# Side-chain replacements in a minibinder against a B12-binding domain

The target was a B12-binding domain-containing protein from the Terrabacteria group.

Target sequence: MTVIGAAIESDAHTVGIDAIFNAKGFAGHYGLERFPAFRTLNLGAQVSCEALLRRAAAEQAEAILVSQVVTQKNVHIHNLTKLIELAEAEDVRDRYLFIVGGPRISHAFAKELGYDAGFGPGSTASTVASYLAQELIARKGSVS

Starting minibinder: GNEEEEELEEAHYEQLLAIWDDLMAEDDANIAEVNKLVAAAGGDDAAILAIFKDLDKVQQAAQKVFMRRMDAVDEKFEKLFEELERRNQ

This is the structural model for those sequences.
């Protein structure tokens, strides 16, 4: 299962996404790469929505994880919405699970923005891994 | 004044960080156990799904404990800040 992640656009803060992904670890703890079932690619910070979708297609990703630790009013809403709108405009919205994490993220809020799931305070690598495994394995067993 | 307040803020932060660190240590142990079980499952998707469903339950329980502990520490320090403000009137 291939998961690609980034802190998008102007967001330079990677603390939340790094705690879930393996890029640097956080406080001596490492993220999703600890699960052999996942192939993880962390693109880091300040990744444009366009670059993220291009790389997700090139890597044949199954899920896209974004983080937003916003320091300005409503910039996080704009950036998160831009990604979903771009994916819809390119007819790839349904190609991926789109999930978002961050200190101000809730599942309900993420769903309002057009994401599949949101992970806030108290979320760990296991939180995201269990969600991804359940959704992606269920998709394999589904008759389409 | 400001020094006493800064010390209280630092103590508050340190207690929150310790709670976070406990959550991460538990998660590291859970990940190690899951990887052992998945290796033993030999590519059986139904077994792997069951392992991750159990991980979901374990981490949800851990998250609830984490939030309760965070709330308790926040409440404790809210009272301490209120006492400090009263003394400075």
């Amino acid at each position: 299962m291939t998961v690609i992640g980034a802190a998008i656009e102007s967001d330079a803060h990677t603390v939340g996404i790094d705690a879930i992904f393996n890029a640097k670890g956080f406080a001596g703890h490492y993220g999703l790469e600890r699960f052999p079932a996942f192939r993880t690619l962390n693109l880091g910070a300040q990744v444009s929505c366009e670059a993220l979708l291009r790389r997700a297609a090139a890597e044949q990703a199954e899920a896209i994880l974004v983080s937003q630790v916003v320091t300005q009013k409503n910039v996080h809403i704009h950036n998160l919405t831009k990604l979903i709108e771009l994916a819809e405009a390119e007819d790839v919205r349904d190609r991926y699970l789109f999930i978002v994490g961050g200190p101000r993220i809730s599942h309900a809020f993420a769903k309002e923005l057009g994401y599949d799931a949101g992970f806030g305070p108290g979320s760990t690598a296991s939180t995201v891994a269990s969600y991804l495994a359940q959704e992606l394995i269920a998709r394999k067993g589904s008759v389409s | 004044g400001n020094e006493e307040e800064e010390e209280l803020e630092e103590a508050h932060y340190e207690q929150l960080l310790a709670i976070w660190d406990d959550l991460m240590a538990e998660d590291d142990a859970n990940i190690a156990e899951v990887n052992k079980l998945v290796a033993a499952a030999g590519g059986d998707d139904a077994a792997i799904l069951a392992i991750f469903k159990d991980l979901d339950k374990v981490q949800q329980a851990a998250q609830k404990v984490f939030m309760r502990r965070m709330d308790a520490v926040d409440e404790k320090f809210e009272k301490l800040f209120e006492e400090l403000e009263r003394r400075n009137q």

Every structure described here, and every gain, loss or lack of change in binding, was computed rather than measured.

## Contacts around target F35

Round 1 took the starting design as its template and replaced I to L at position 31, in the binder's first helix, where I31 lay against target R34 and F35. In this binder, the replacement was predicted to reduce binding sharply. The variant could not be placed reliably on the target, so the contacts of L31 were unknown. Both side chains are hydrophobic and equal in size, which suggested that the site was sensitive to where the side chain branched.

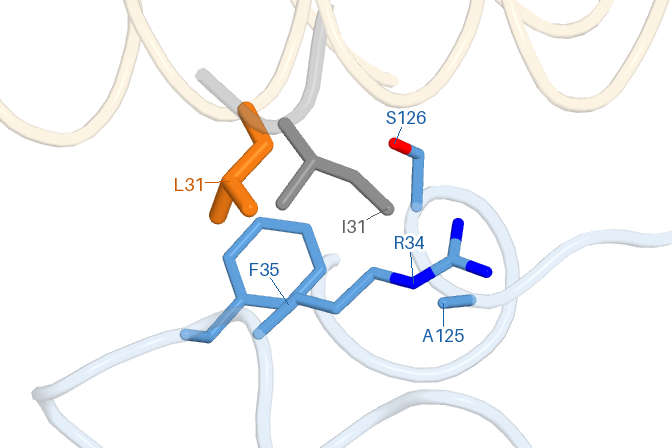
I to L at binder position 31, with the old side chain in gray, the new one in orange and target R34, F35, A125 and S126 in blue. The close-ups each come from a single predicted structure, whose polar contacts are dashed; the text follows the consensus of the predictions, so the two can differ.

Round 2 tried L to H at position 55, in the second helix, where L55 touched target F35 and S126. The computed effect on the binder's hold was a large loosening, and no dependable arrangement of the complex emerged. A rigid, polar imidazole was probably a poor substitute for leucine beside the target's phenyl ring.

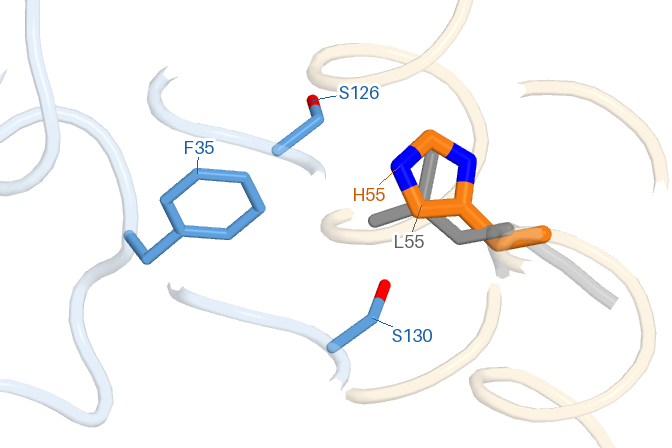
L to H at binder position 55, beside target F35, S126 and S130.

Round 3 combined I to R at position 31, L to V at position 49 and F to V at position 66. Binder I31 had contacted target R34 and F35, while L49 and F66, far apart on the second helix, had met target Q134 and G122 respectively. After these replacements, the binder was expected to bind far more loosely, and its position on the target was uncertain. An arginine near target R34 could have brought charge repulsion, and both valines shortened hydrophobic side chains, but the effects could not be separated. The starting design remained the template.

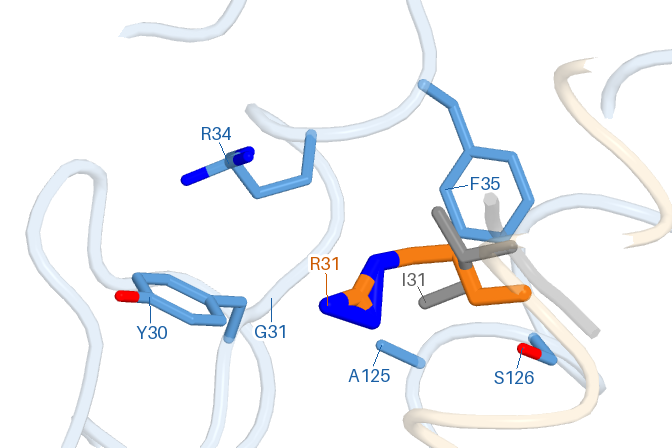
I to R at binder position 31, with target Y30, R34, F35 and S126 among the residues drawn.

## The second helix and the target stretch from P121 onward

Round 4 made Q to A at position 59, Q to R at position 63 and F to L at position 66. Binder Q59 had rested on target S126 and T127 and hydrogen-bonded to T127. Binder Q63 had bonded to the backbone of target P121, and both it and F66 had touched target G122. In this binder, the set reduced predicted binding. A59 touched only target S126, R63 preserved the glutamine's contacts, L66 only grazed target G122, and binder L23 lost its contact with that glycine. Thinner coverage of the target loop was a possible cause, though no single replacement could be blamed.

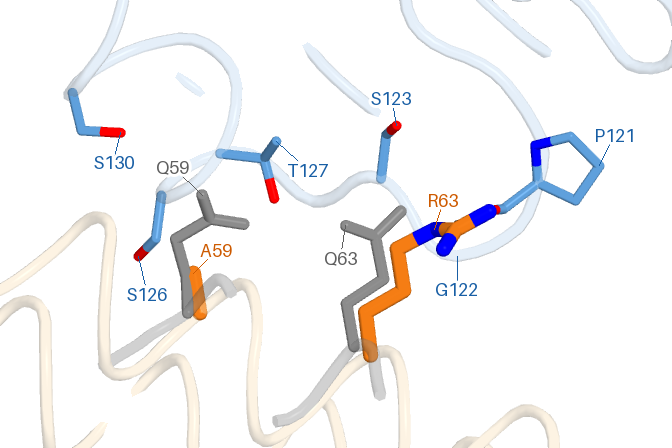
Q to R at binder position 63 and Q to A at position 59, near target P121, G122, S126 and T127.

Round 5 changed only F to S at position 66, removing the ring that lay on target G122. The modelled hold on the target was looser. The complex was too uncertain to assign contacts to S66. Glycine leaves the backbone exposed for a broad side chain to cover, and a small, polar serine probably could not do that.

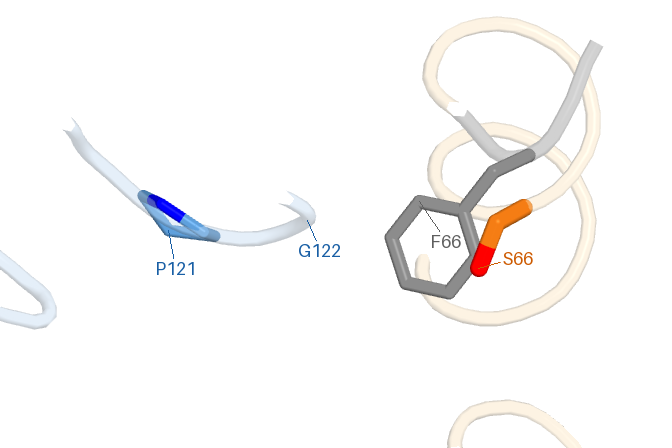
F to S at binder position 66, beside target P121 and G122.

Round 6 introduced D to T at position 56, where the aspartate had touched target S130 and hydrogen-bonded to S130 and Q134. After the replacement, the binder was predicted to bind about as before, and the template was unchanged. T56 kept only the bond to target Q134. Binder Q59 gained a bond to the backbone of target G122 but left target S126, and binder V34 lost target F35. The gains and losses may have balanced, and a negative charge at position 56 appeared dispensable.

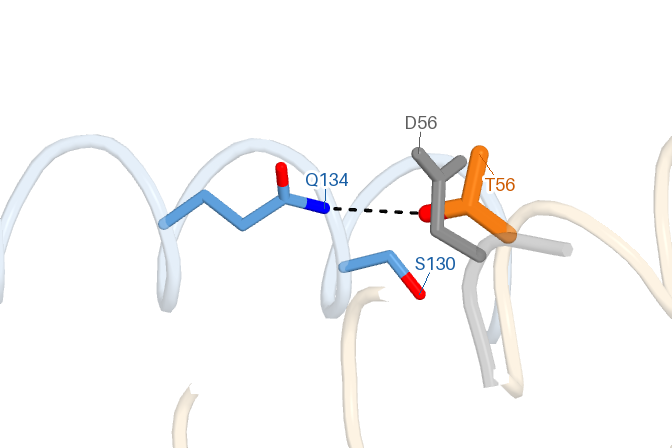
D to T at binder position 56, with target S130 and Q134.

Round 7 tried Q to N at position 63, whose glutamine had bonded to the backbone of target P121 and rested against G122. In this binder, the replacement lowered computed binding and was dropped. N63 made only glancing contact with target G122 and S123. Asparagine carries the same amide on a chain one carbon shorter, so the likely problem was reach.

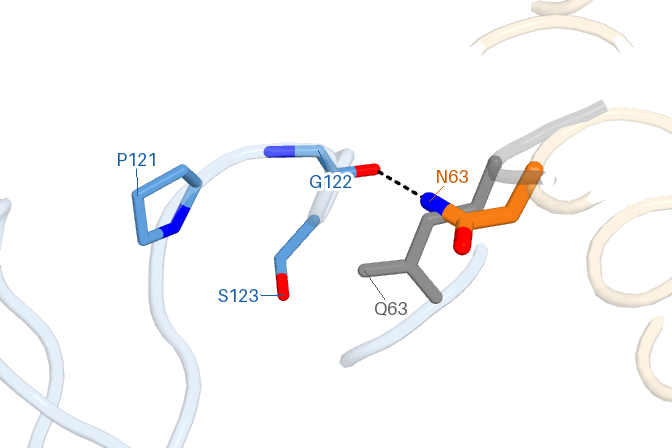
Q to N at binder position 63, beside target P121, G122 and S123.

Round 8 made L to F at position 49, where leucine had leaned on target Q134. The predicted hold on the target became tighter. F49 kept that contact and also reached target I137, so the larger ring probably buried more hydrophobic surface along the target helix. This variant became the template.

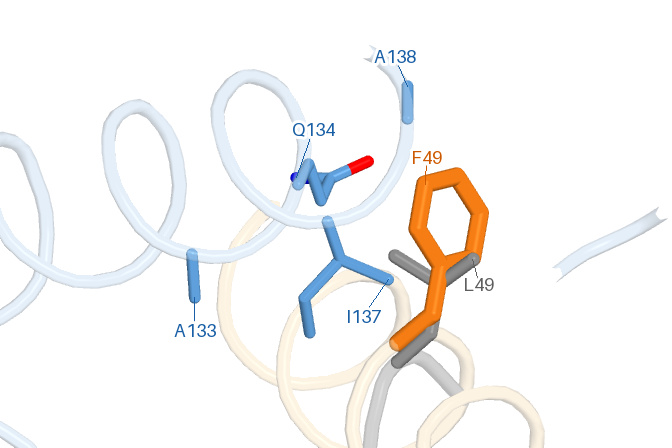
L to F at binder position 49, with target A133, Q134, I137 and A138.

## Both helices across the target face

Round 9 combined M to L at position 24, F to T at position 52 and K to T at position 53. Binder M24 had touched target H29 and T124, F52 had sat among target F35, F38, A129, S130 and A133, and K53 had met target Q134. After these replacements, the binder was expected to bind much more loosely, and the template stayed. No trustworthy bound structure was obtained. Taking the F52 ring out of a largely hydrophobic pocket was a plausible cause, as was threonine's low preference for helices, but neither was isolated.

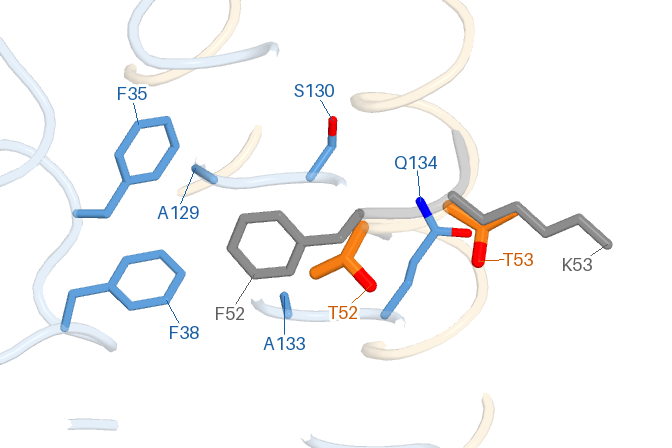
F to T at binder position 52 and K to T at position 53, overlaid on the earlier design's pose near target F35, F38, A133 and Q134.

Round 10 made N to S at position 35, A to E at position 50 and D to Q at position 56. Binder N35 had bonded to the backbone of target R34 and touched P36, A50 had no lasting target contact, and D56 in this template only rested on target S130. In this binder, the combination boosted predicted binding, and all three replacements entered the template.

S35 kept the backbone bond, E50 made no steady contact, and Q56 touched target S130 while bonding to Q134. Binder D27 and D28 gained bonds to the backbones of target S126 and Y30 respectively. D28 also settled against target H29 but lost its salt bridge to target R34, and binder L55 left target S130. A better fit of the polar contacts may have explained the gain, which could be credited only to the set.

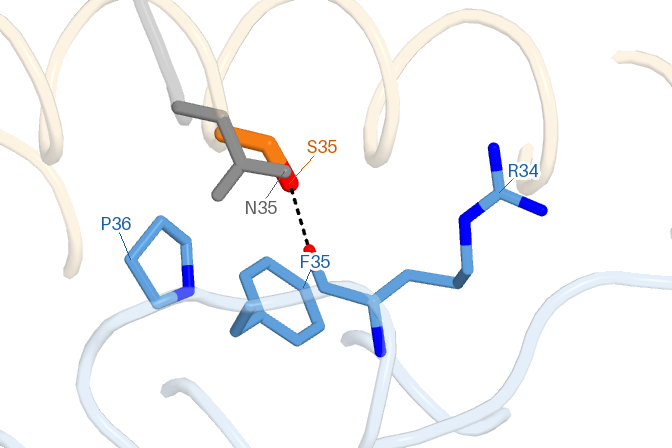
N to S at binder position 35, beside target R34, F35 and P36.

Round 11 tried D to R at position 27, in the first helix. The aspartate had lain against target T124 and hydrogen-bonded to T124 and to both the side chain and backbone of S126. The computed hold was far looser, and the variant had no reliable placement. A short carboxylate is well suited to accepting bonds from hydroxyls and backbone NH groups at the start of a helix, as here, and a long, positive donor probably could not take over that role.

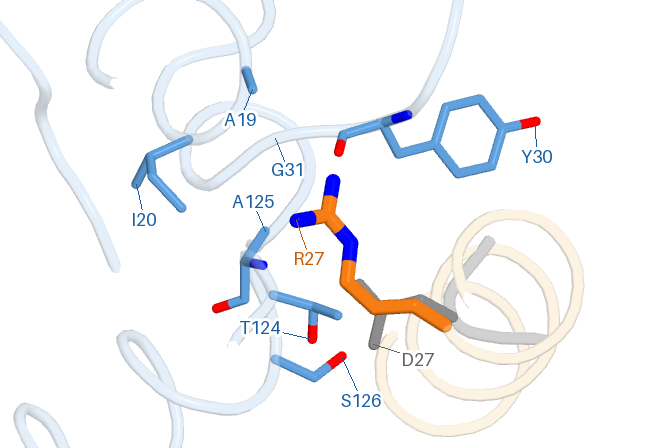
D to R at binder position 27, overlaid on the earlier design's pose near target Y30, T124, A125 and S126.

Round 12 made Q to A at position 59 on its own. In this template, Q59 touched target T127 and bonded to it and to the backbone of G122. After the replacement, the binder was predicted to bind tighter, and A59 was carried forward. The alanine simply rested on target S126, so the contacts did not readily explain the gain. A small, helix-favoring residue may have fitted more easily than a flexible amide. The result also suggested that the loss in round 4 came from its other replacements, although the template had since changed.

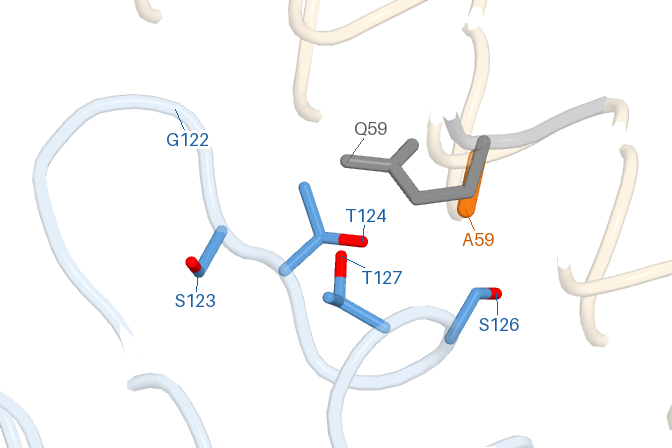
Q to A at binder position 59, near target G122, S126 and T127.

## The target loops around H29 and G122

Round 13 combined M to Y at position 24, D to T at position 27 and N to Y at position 30. Binder M24 had contacted target H29 and T124, D27 had bonded to target T124 and S126, and N30 had only brushed target S126. In this binder, the set greatly reduced modelled binding and was not kept. Y24 added contacts with target A19 and F26, but T27 merely skimmed target T124 to S126, and binder Y30 remained marginal. Binder W20, D28 and S35 also lost interactions with target H29, Y30 and R34 respectively. Loss of the aspartate's bonds was a likely contributor, consistent with round 11, though the bulky tyrosines could have shared responsibility.

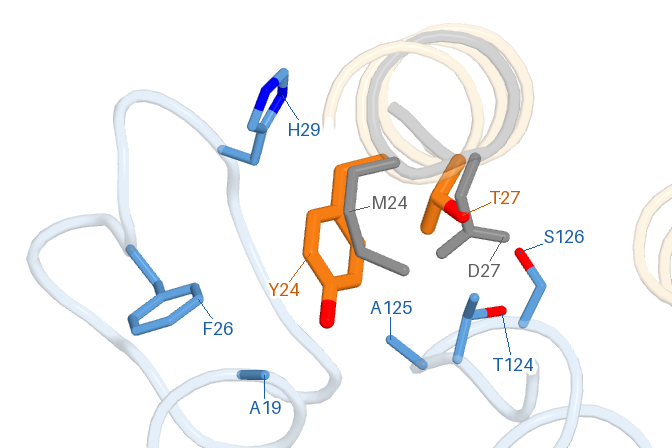
M to Y at binder position 24 and D to T at position 27, near target A19, F26, H29, T124 and S126.

Round 14 tried H to Q at position 12, a first-helix site without persistent target contact. The predicted hold was neither tighter nor looser, and the template kept H12. Q12 also stayed clear of the target, which probably explained the indifference.

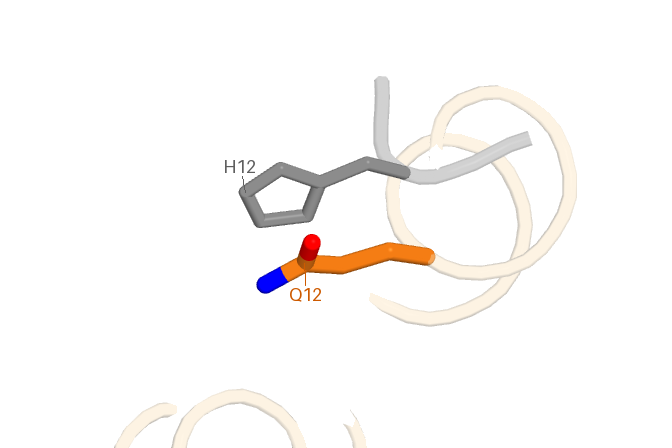
H to Q at binder position 12, with no target residue near enough to draw.

Round 15 made F to N at position 66, whose ring now covered target P121 and G122. After the replacement, the binder was expected to bind far more loosely, so F66 stayed. N66 touched only target G122, and binder W20 lost target H29. New contacts from binder D21, I31 and A59, to target H29, R34 and T127 respectively, evidently did not compensate. As with serine, a small polar group seemed unable to replace an aromatic face on the proline and glycine.

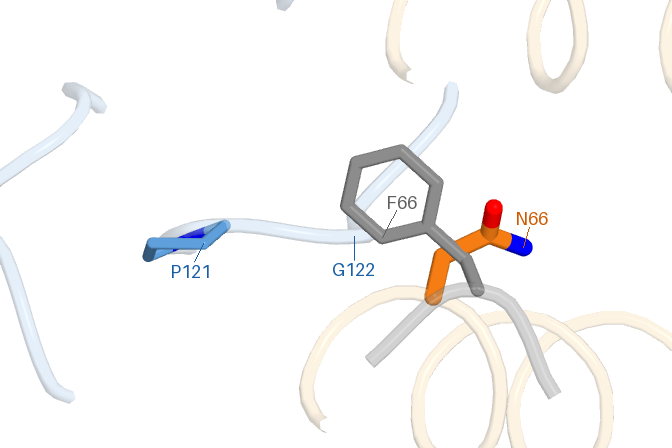
F to N at binder position 66, beside target P121 and G122.

Round 16 introduced W to Y at position 20, where tryptophan had lain against target F26 and H29. In this binder, the replacement did not appreciably alter computed binding, and W20 was retained. Y20 made no steady target contact, which suggested that the tryptophan's contacts at this edge contributed little.

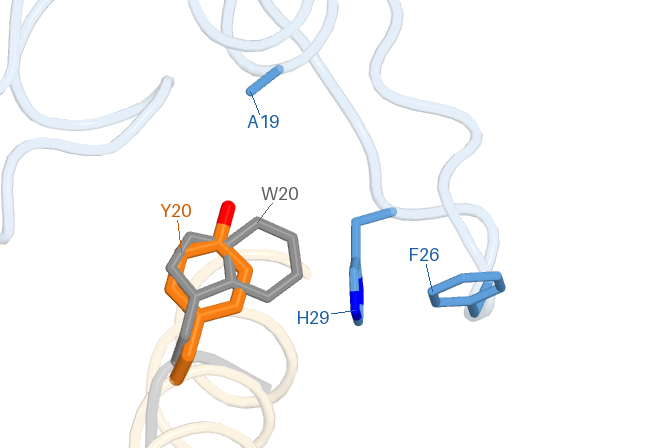
W to Y at binder position 20, with target A19, F26 and H29.

## The target helix around S130

Round 17 tried F to W at position 52, in the pocket formed by target F35, F38, A129, S130 and A133. The modelled hold became looser, and the template kept F52. W52 touched the same residues, but the first helix's contacts changed. Binder D28 and I31 lost target Y30, I31 gained target R34, and S35 lost its bond to the R34 backbone. The larger indole may have fitted only by displacing the neighboring helix.

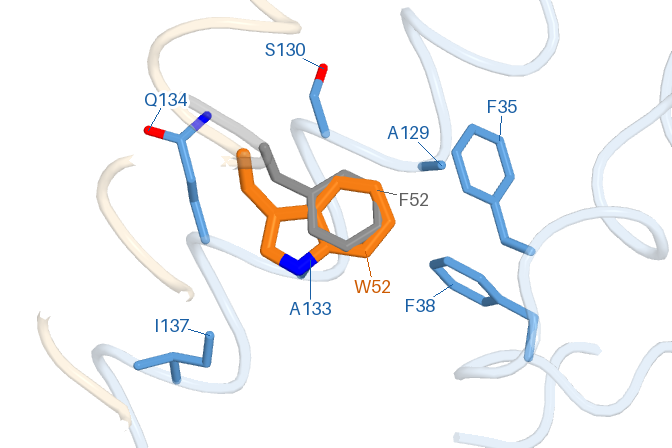
F to W at binder position 52, among target F35, F38, A129, S130 and A133.

Round 18 combined S to N at position 35, A to S at position 41 and Q to L at position 56. Binder S35 had bonded to the backbone of target R34 and touched P36, A41 had no stable contact, and Q56 had touched target S130 and bonded to Q134. After these replacements, the binder was predicted to bind more loosely, and none was kept.

N35 reproduced the serine's contacts and S41 made no lasting ones. L56 lay against target T127 and S130 and bonded to S130 through its backbone, but no longer bonded to Q134. Among other shifts, binder D28 regained its salt bridge to target R34 while losing its packing against H29 and its bond to the Y30 backbone. This partial reversal of round 10 may have explained the loss, without singling out a replacement.

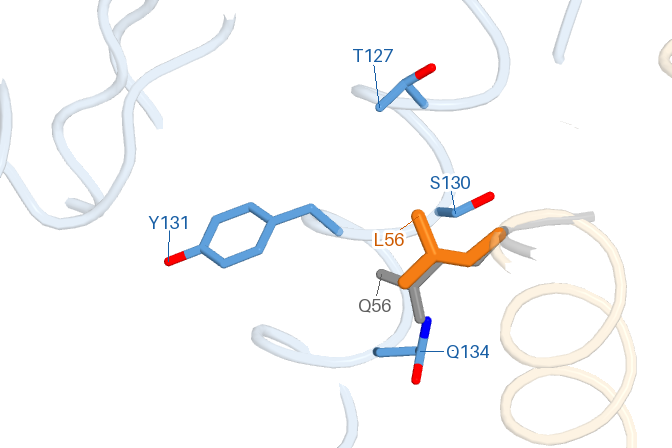
Q to L at binder position 56, with target T127, S130, Y131 and Q134.

## The whole interface

The best design was the template from round 12, predicted to bind far better than the start. It carried N to S at position 35, L to F at position 49, A to E at position 50, D to Q at position 56 and Q to A at position 59.

Final minibinder: GNEEEEELEEAHYEQLLAIWDDLMAEDDANIAEVSKLVAAAGGDDAAIFEIFKDLQKVAQAAQKVFMRRMDAVDEKFEKLFEELERRNQ

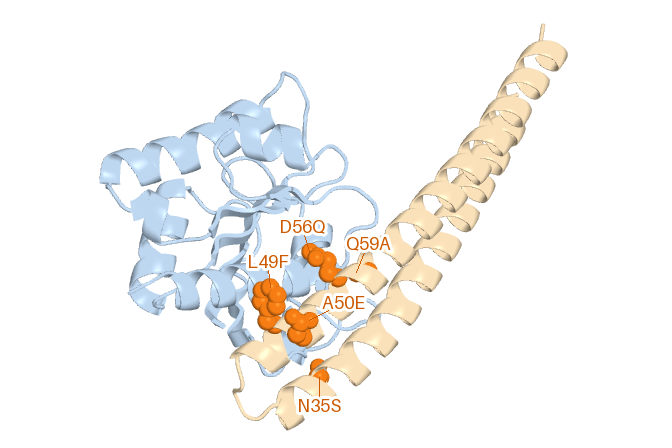
The final complex, with the target in pale blue, the binder in pale orange and the side chains that differ from the start as orange spheres.

The predictions favored a closely fitted hydrophobic center around target F35, with isoleucine at binder position 31, phenylalanine at 52 and leucine at 55. They also favored phenylalanine toward both ends of the second helix, at 49 to reach target I137 and at 66 to cover target P121 and G122. The preferred polar residues were aspartate at 27, bonding to target T124 and S126, and glutamine at 63, long enough to reach the target P121 backbone. Alanine was preferred to glutamine at 59. Binder S35 and Q56 were supported only as parts of combinations, and positions 12 and 20 tolerated the replacements tried.

The predictions argued against shrinking binder position 66, shortening 63, enlarging 52, placing a polar ring at 55 or reversing the charge at 27. Even a shift of branching at 31 was costly, so a chemically similar residue was no guarantee of similar predicted binding.